The starting design is a nanobody modelled against an RNA 2',3'-cyclic phosphodiesterase from Alcanivorax, where it lies across a helix and nearby loops. All structures and outcomes here are computed predictions, not laboratory measurements.

Target: MRCFIGVHVAGRLSQDCRMLAMGLPAATPRPNLHMTLAFLGERPQGFIDKLCPALSVTAAQTSPFTLTFDRCEPFPAAQGPFLALTTDAPPQLLVLHQRIWDTLVNFGVIRESRALRPHITLAKPGQSMSIKEGQWPLPVNEICLYASEPGQQGGAPSYRPLSRFALADG

Starting design: QVQLVESGGGLVQAGGSLRLSCAASGSTSSIYVMGWYRQAPGKERELVAAINKSGRKIYYADSVKGRFTISRDNAKNTVYLQMNSLKPEDTAVYYCAASDVLTIRLYWGQGTQVTVSS

A model of the two together, with the target as the first chain:
């Protein structure tokens, strides 16, 4: 089962992203809107079953916060292929990210060497777009474990929530 | 540079109908998506319906599916929301919204009050 940990984009931001993305080529379907925190790769169900209680404990160590995305730009490179909301990671997000990875390493997942680049993919446009500035607040109240399921005939992959883990006053 | 003007709000009894209109003016050539949000007292603003420029992509919130219909007249740069079978929980200020694909910006109208009495 191919898995990742992220923050689900819901509420007002998901609605605004729909309004923005419906006018763009290959817009991300609303159920797929998320910010990725960690890729797990292919993992068996037994691994997932043991990881979930640990992620619940990990999530409870971080208080909820709001992450404001302040750019809309090509991603991951200057020429795309995606258009994403982006921001620099603030301290609260870096702490959460660190805690998630400490847990994953205890389960034998190899730590990602690249720095976290917070982003929400909106679309895959047919041409380059210039960087735009804005304010897109994302409430971070929980983290989610997703299964990534392949899309049909060139369609976008489907991201199915497996479990959700609430942040709390840790 | 984009102005949105709503009309058609008012007071209606439960089970009744209203039709909202929103006309866009100004630099409208890159306005591709238009829609309606609503905000009830003490609640967050929520997206109710949206329609793209061609009319082929339409979104409705689950709470309004089957009762509300969004449509668009591109010659007039106007979006409509036909609201049927209205319920007291539909009471809110309804805001027209428009998405600009060049600036990646949402534009907002001033809002129109819809009140549904029981």
């Amino acid at each position: 089962m191919r898995c990742f940990i992220g923050v689900h984009v819901a509420g007002r931001l998901s609605q605004d992203c729909r309004m923005l993305a419906m006018g763009l080529p290959a817009a991300t379907p609303r159920p797929n809107l998320h910010m990725t925190l960690a890729f797990l790769g292919e993992r068996p169900q037994g691994f997932i079953d043991k990881l979930c209680p640990a992620l619940s404990v990990t999530a409870a160590q971080t208080s909820p916060f709001t992450l404001t995305f302040d750019r809309c730009e090509p991603f991951p490179a200057a020429q795309g292929p995606f258009l994403a909301l982006t921001t620099d990671a603030p301290p609260q997000l870096l702490v959460l990210h660190q805690r998630i990875w400490d847990t994953l390493v205890n389960f034998g997942v190899i730590r990602e060497s690249r720095a976290l680049r917070p982003h929400i993919t909106l679309a895959k446009p047919g041409q380059s777009m210039s960087i735009k500035e804005g304010q897109w607040p994302l409430p971070v109240n929980e983290i989610c474990l997703y299964a990534s399921e392949p899309g049909q005939q060139g369609g976008a992959p489907s991201y199915r929530p497996l479990s959700r883990f609430a942040l709390a006053d840790g | 540079q984009v102005q949105l003007v709503e009309s058609g709000g008012g007071l209606v009894q439960a089970g009744g109908s209203l039709r909202l209109s929103c006309a866009a003016s100004g630099s409208t050539s890159s306005i591709y998506v238009m829609g309606w949000y609503r905000q009830a007292p003490g609640k967050e603003r929520e997206l109710v319906a949206a329609i793209n420029k061609s009319g082929r992509k339409i979104y409705y919130a689950d709470s309004v599916k089957g009762r509300f219909t969004i449509s668009r007249d591109n010659a007039k740069n106007t979006v409509y929301l036909q609201m049927n079978s209205l319920k007291p929980e539909d009471t809110a200020v309804y805001y027209c919204a428009a998405s600009d694909v060049l600036t990646i910006r949402l534009y907002w109208g001033q809002g129109t009050q819809v009140t549904v009495s029981s």

Numbering runs sequentially along each chain, without an antibody scheme. The binder's Val33, Tyr37, Leu47 and Leu106 surround target Met19, whose backbone hydrogen-bonds to binder Ser99. In CDR3, Ile104 rests against target Leu20, Cys72, Met129 and Lys132, while in CDR2, Tyr59 lies against target Arg18. Each candidate is compared with its parent sequence, the best design so far.

## Candidate 1

Problem: Would you expect I51W with L106V to loosen the binder's hold?

Solution: Yes, the predicted hold loosens greatly, and both are discarded. Binder Ile51 only grazes target Met22, whereas binder Leu106 covers target Asp16, Met19 and Leu20. Valine may be too short there, but no reliable pose emerges and neither replacement is isolated.

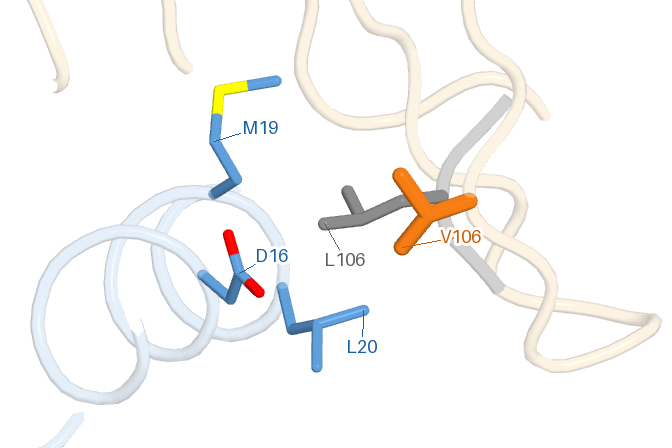
L106V is overlaid on the parent's pose near target Asp16, Met19 and Leu20, with the old side chain gray, the new orange and the target blue. Dashes in these pictures mark polar contacts in a single prediction; the discussion ignores those that don't recur across predictions.

## Candidate 2

Problem: Can I make T103V and L106P without losing binding?

Solution: No, predicted binding drops sharply, so the parent sequence stays. Binder Thr103 only brushes target Lys132. Proline may remove leucine's helix packing and distort CDR3, although without a dependable pose the blame remains uncertain.

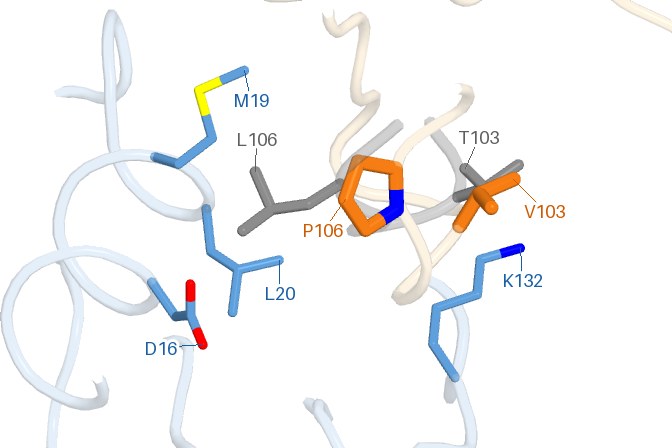
L106P and T103V appear with target Asp16, Met19, Leu20 and Lys132.

## Candidate 3

Problem: Would the S99K variant bind better or worse than the parent sequence?

Solution: Far worse in the prediction, so serine stays. Binder Ser99 hydrogen-bonds to the backbone of target Met19, while the variant cannot be placed reliably. A long, charged lysine probably does not fit so near the helix.

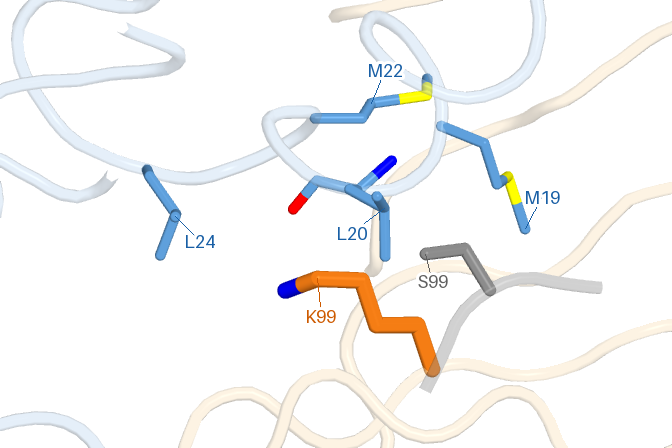
S99K appears with target Met19, Leu20, Met22 and Leu24.

## Candidate 4

Problem: Weaker or stronger: the binder with N52M and L106Y?

Solution: Much weaker, as modelled, and neither is kept. Binder Asn52 only skims target Met22, while tyrosine could crowd the helix where binder Leu106 sits. With paired replacements and no trustworthy pose, that explanation is tentative.

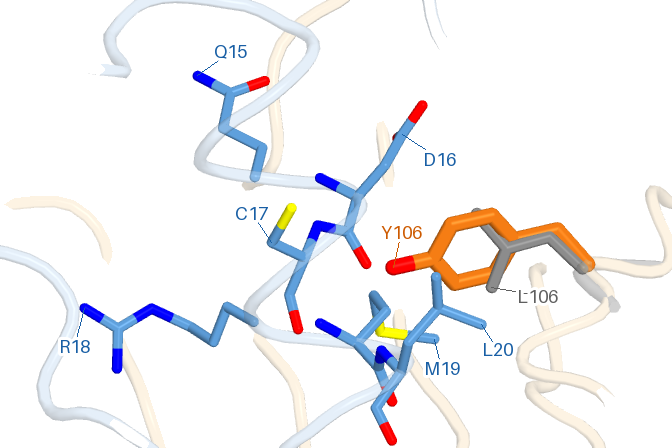
L106Y is overlaid on the parent's pose beside target Gln15 through Leu20.

## Candidate 5

Problem: Compare the S30G variant with the parent sequence: which binds more tightly?

Solution: Neither; their predicted binding looks equivalent, and the parent stays. Neither serine nor glycine at this CDR1 position makes lasting contact with the target.

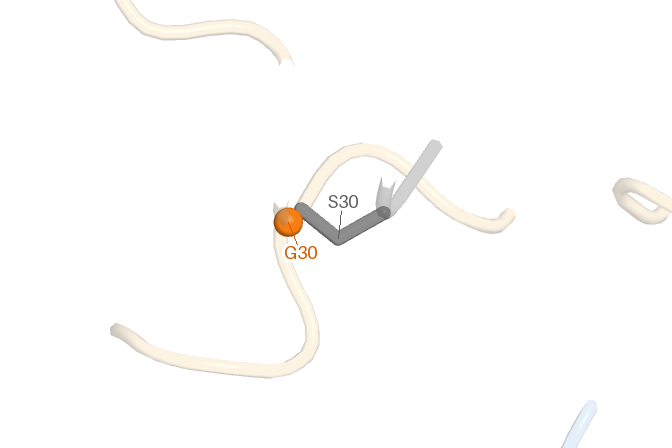
S30G appears with no target residue close enough to draw.

## Candidate 6

Problem: Would you expect I104S with R105K to loosen the hold?

Solution: Yes, the computed hold is far looser, and both are dropped. Binder Ile104 occupies a largely hydrophobic patch, whereas binder Arg105 hardly meets target Leu20. Small, polar serine plausibly leaves that patch unfilled, but the pair yields no reliable pose to confirm it.

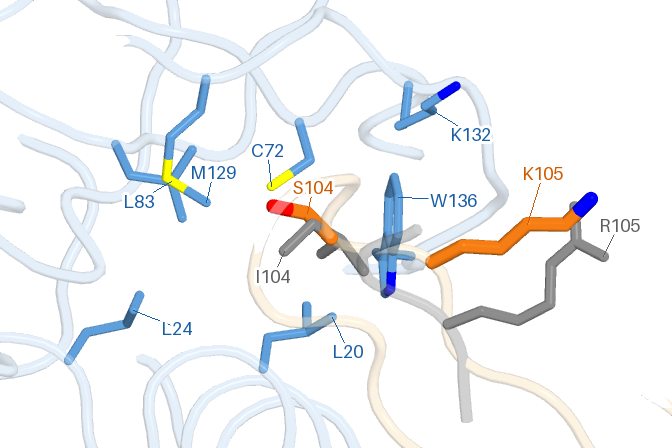
I104S and R105K appear with target residues including Leu20, Cys72, Met129 and Lys132.

## Candidate 7

Problem: Can I introduce Y59D without losing binding?

Solution: Yes, binding is predicted to improve, and Y59D joins the parent sequence. Tyrosine lies against target Arg18, whereas aspartate forms a salt bridge with it. An opposite charge appears to suit this arginine better than an aromatic ring.

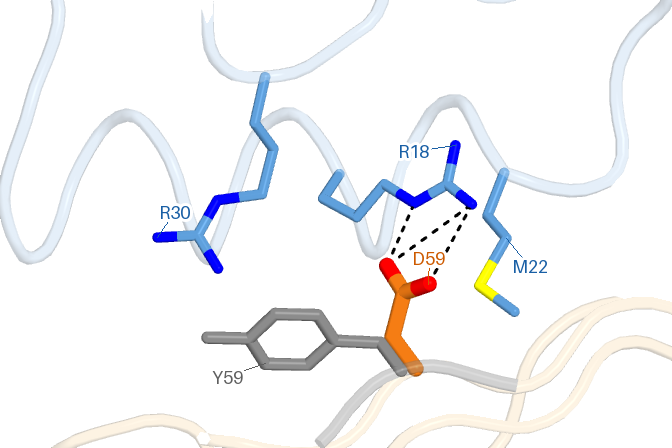
Y59D appears with target Arg18, Met22 and Arg30.

## Candidate 8

Problem: Would the T103Y variant bind better or worse than the parent sequence?

Solution: Worse, by prediction, so threonine stays. Both side chains only graze target Lys132, and the contacts do not explain the loss.

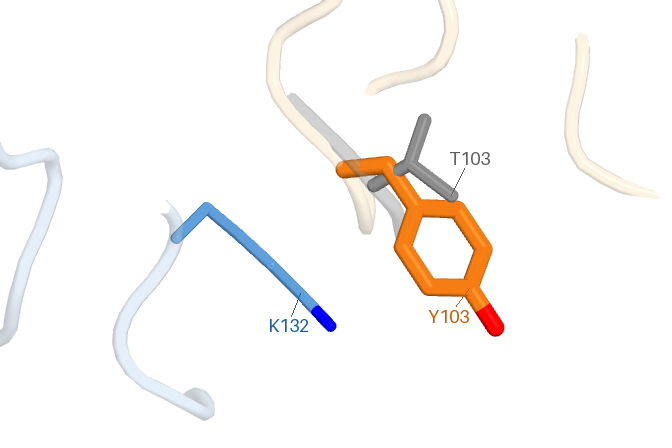
T103Y appears beside target Lys132.

## Candidate 9

Problem: Weaker or stronger: the binder with I104M?

Solution: Stronger, as modelled, and I104M is carried forward. Methionine keeps isoleucine's contacts with target Leu20, Cys72 and Lys132 and also reaches Leu83 on a target strand. Its longer, flexible chain probably fills this hydrophobic patch better. Elsewhere, binder Asp59 gains packing against target Arg18, while binder Trp108 loses its packing against target Arg12.

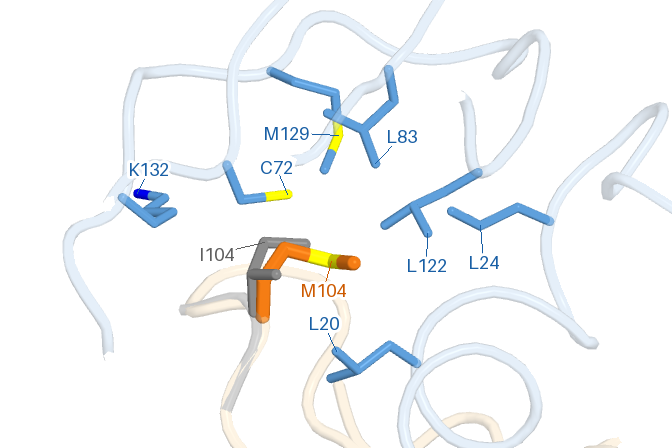
I104M appears with target residues including Leu20, Cys72, Leu83 and Lys132.

## Candidate 10

Problem: Compare the I58T variant with the parent sequence: which binds more tightly?

Solution: Neither; the predictions are similar, and isoleucine stays. Threonine gives up a marginal touch on target Met22. Other contacts shift, including a new salt bridge from binder Asp59 to target Arg30, without evident net benefit.

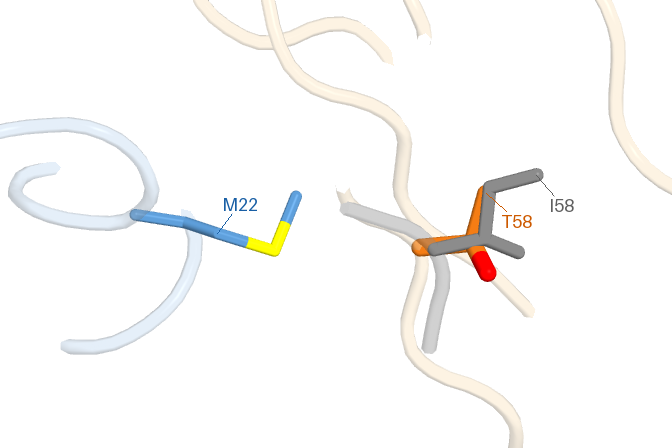
I58T appears beside target Met22.

## Candidate 11

Problem: Would you expect Y32D with N52S to loosen the hold?

Solution: No, the predicted hold tightens, and both enter the parent sequence. Before and after, these positions only skim the target loop spanning Met22 to Leu24. However, binder Lys57 gains a hydrogen bond to the backbone of target Met22, and binder Tyr37 now lies against target Gln15 and bonds to its backbone. Smaller side chains may let neighbours settle closer, though neither replacement can be credited alone.

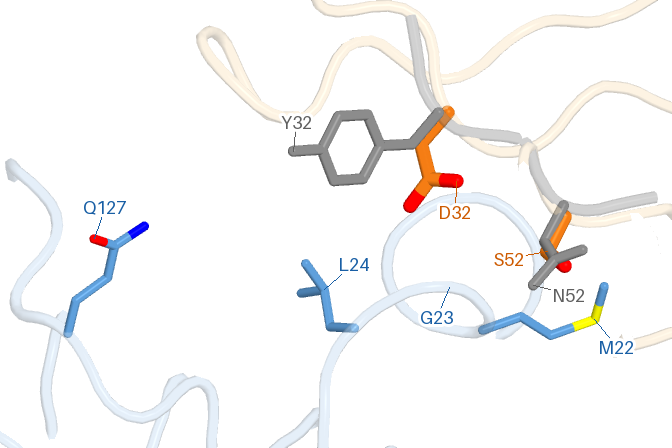
Y32D and N52S appear with target Met22, Gly23, Leu24 and Gln127.

## Candidate 12

Problem: Can I make M34Y and T103D without losing binding?

Solution: Yes, binding is expected to hold steady, though neither is adopted. Binder positions 34 and 103 still only brush target Met19 and Lys132, respectively, and the aspartate forms no salt bridge with that lysine.

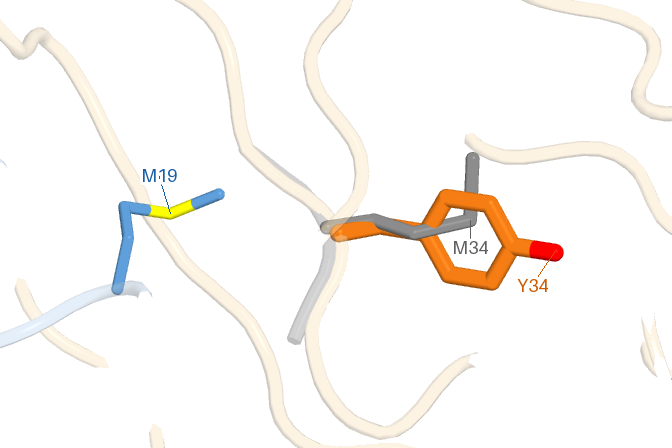
M34Y appears beside target Met19.

## Candidate 13

Problem: Would the M34W variant bind better or worse than the parent sequence?

Solution: Neither; predicted binding is about the same, so methionine stays. Both residues scarcely reach target Met19. Binder Asp32 gains packing against target Gly23, perhaps offsetting losses such as binder Tyr37's contact with target Gln15.

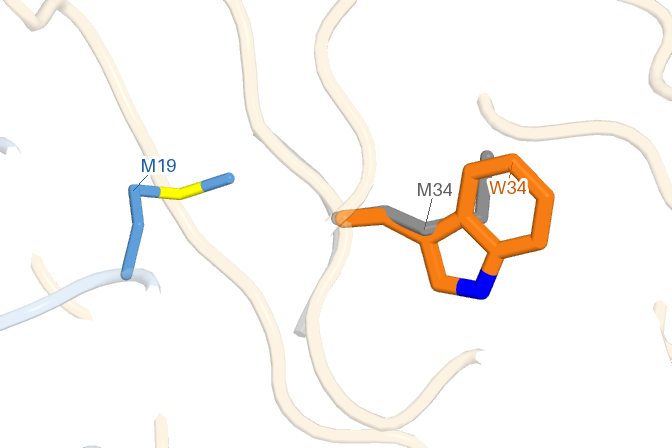
M34W appears beside target Met19.

## Candidate 14

Problem: Weaker or stronger: the binder with T103Q?

Solution: Neither, as computed, and threonine remains. Both side chains just skim target Lys132. The hydrogen bond from binder Leu102's backbone to that lysine disappears at no apparent cost.

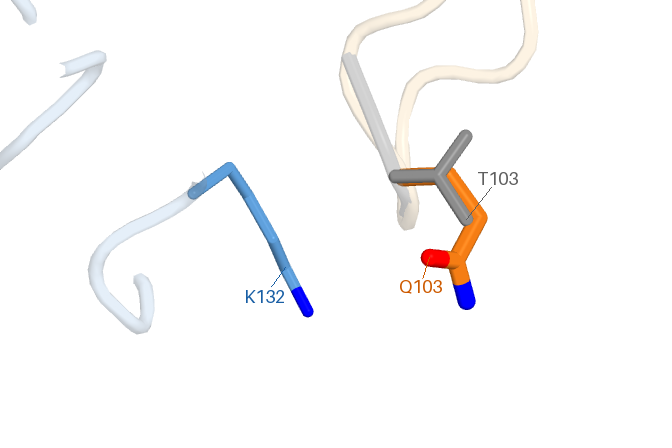
T103Q appears beside target Lys132.

## Candidate 15

Problem: Compare the V33Y variant with the parent sequence: which binds more tightly?

Solution: The parent does, by a wide predicted margin, and it stays. Binder Val33 nestles against target Met19 and Met22, whereas the variant finds no dependable pose. Tyrosine is probably too bulky for that space.

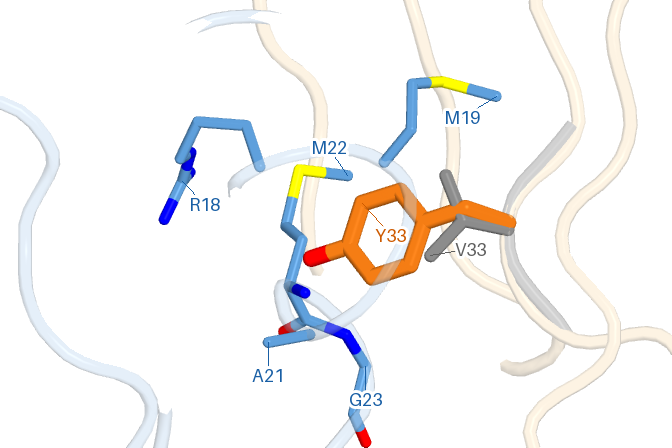
V33Y is overlaid on the parent's pose near target Arg18, Met19, Ala21, Met22 and Gly23.

## Candidate 16

Problem: Would you expect V101F to loosen the hold?

Solution: No, the modelled hold is essentially unchanged, and valine stays. In this parent, binder Val101 only grazes target Leu20, Leu24 and Met129. Phenylalanine brushes just the last of these, so its extra hydrophobic surface seems to go unused.

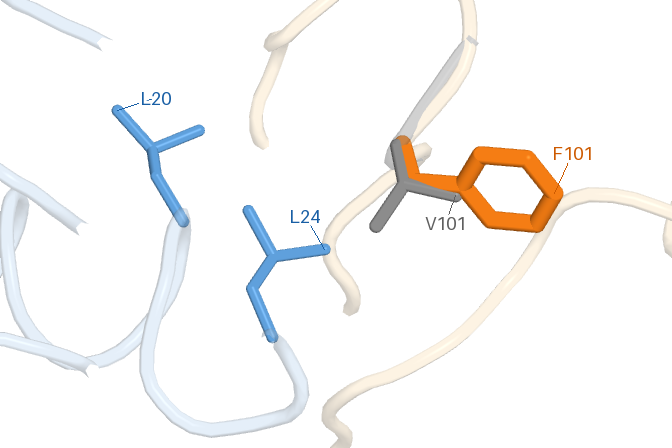
V101F appears with target Leu20 and Leu24.

## Candidate 17

Problem: Can I introduce L106Y alone without losing binding?

Solution: No, predicted binding falls steeply, so leucine stays. Tyrosine still covers target Asp16, Met19 and Leu20, even adding a hydrogen bond to the Asp16 backbone. Yet binder Tyr37 loses contact with target Gln15, and binder Leu47 loses its packing against target Met19. The larger ring may wedge the framework away from the helix.

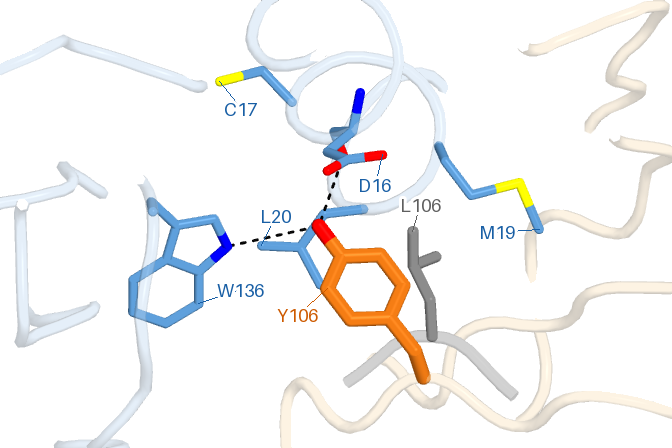
L106Y appears with target Asp16, Cys17, Met19, Leu20 and Trp136.

## Candidate 18

Problem: Would the L102Q variant bind better or worse than the parent sequence?

Solution: Neither; predicted binding is similar, and leucine remains. Both residues hydrogen-bond to target Lys132 through their own backbone, which probably makes the side chain less important.

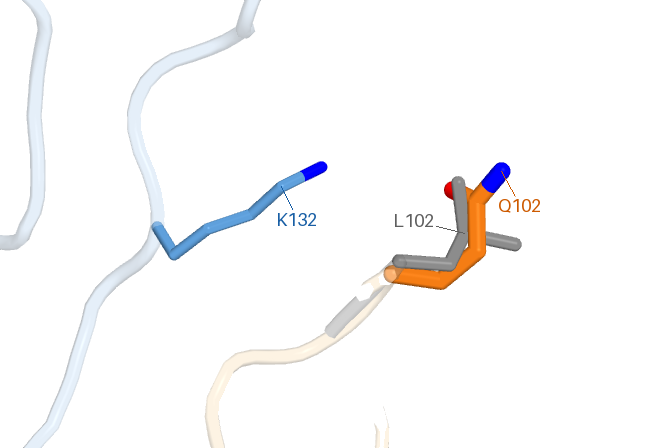
L102Q appears beside target Lys132.

## What this target wants

The best design carries Y32D, N52S, Y59D and I104M. It is predicted to bind far better than the start, with a confidently modelled interface.

Final design: QVQLVESGGGLVQAGGSLRLSCAASGSTSSIDVMGWYRQAPGKERELVAAISKSGRKIDYADSVKGRFTISRDNAKNTVYLQMNSLKPEDTAVYYCAASDVLTMRLYWGQGTQVTVSS

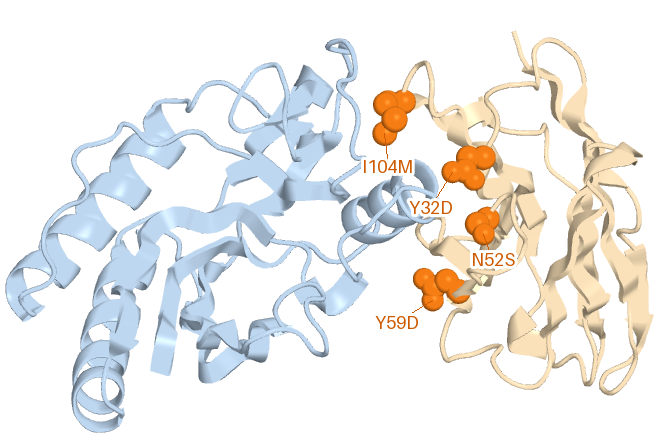
The final complex shows the target in pale blue, the binder in pale orange and side chains that differ from the start as orange spheres.

The predictions favor a close fit around target Met19, Leu20 and Met22. On the binder, that means compact Val33, small hydrogen-bonding Ser99 and aliphatic Leu106, supported by framework Tyr37 and Leu47. They also favor a long, flexible hydrophobic side chain at binder position 104 to reach target Leu83, and an acidic one at 59 to pair with target Arg18. Binder Asp32 and Ser52 help as a pair, apparently indirectly.

The predictions argue against tyrosine at binder positions 33, 103 and 106 and lysine at 99. Valine or proline at 106 and serine at 104 are also suspect, though seen only alongside other replacements. Binder positions 30, 34, 58, 101 and 102 tolerate the replacements tried but gain nothing from them.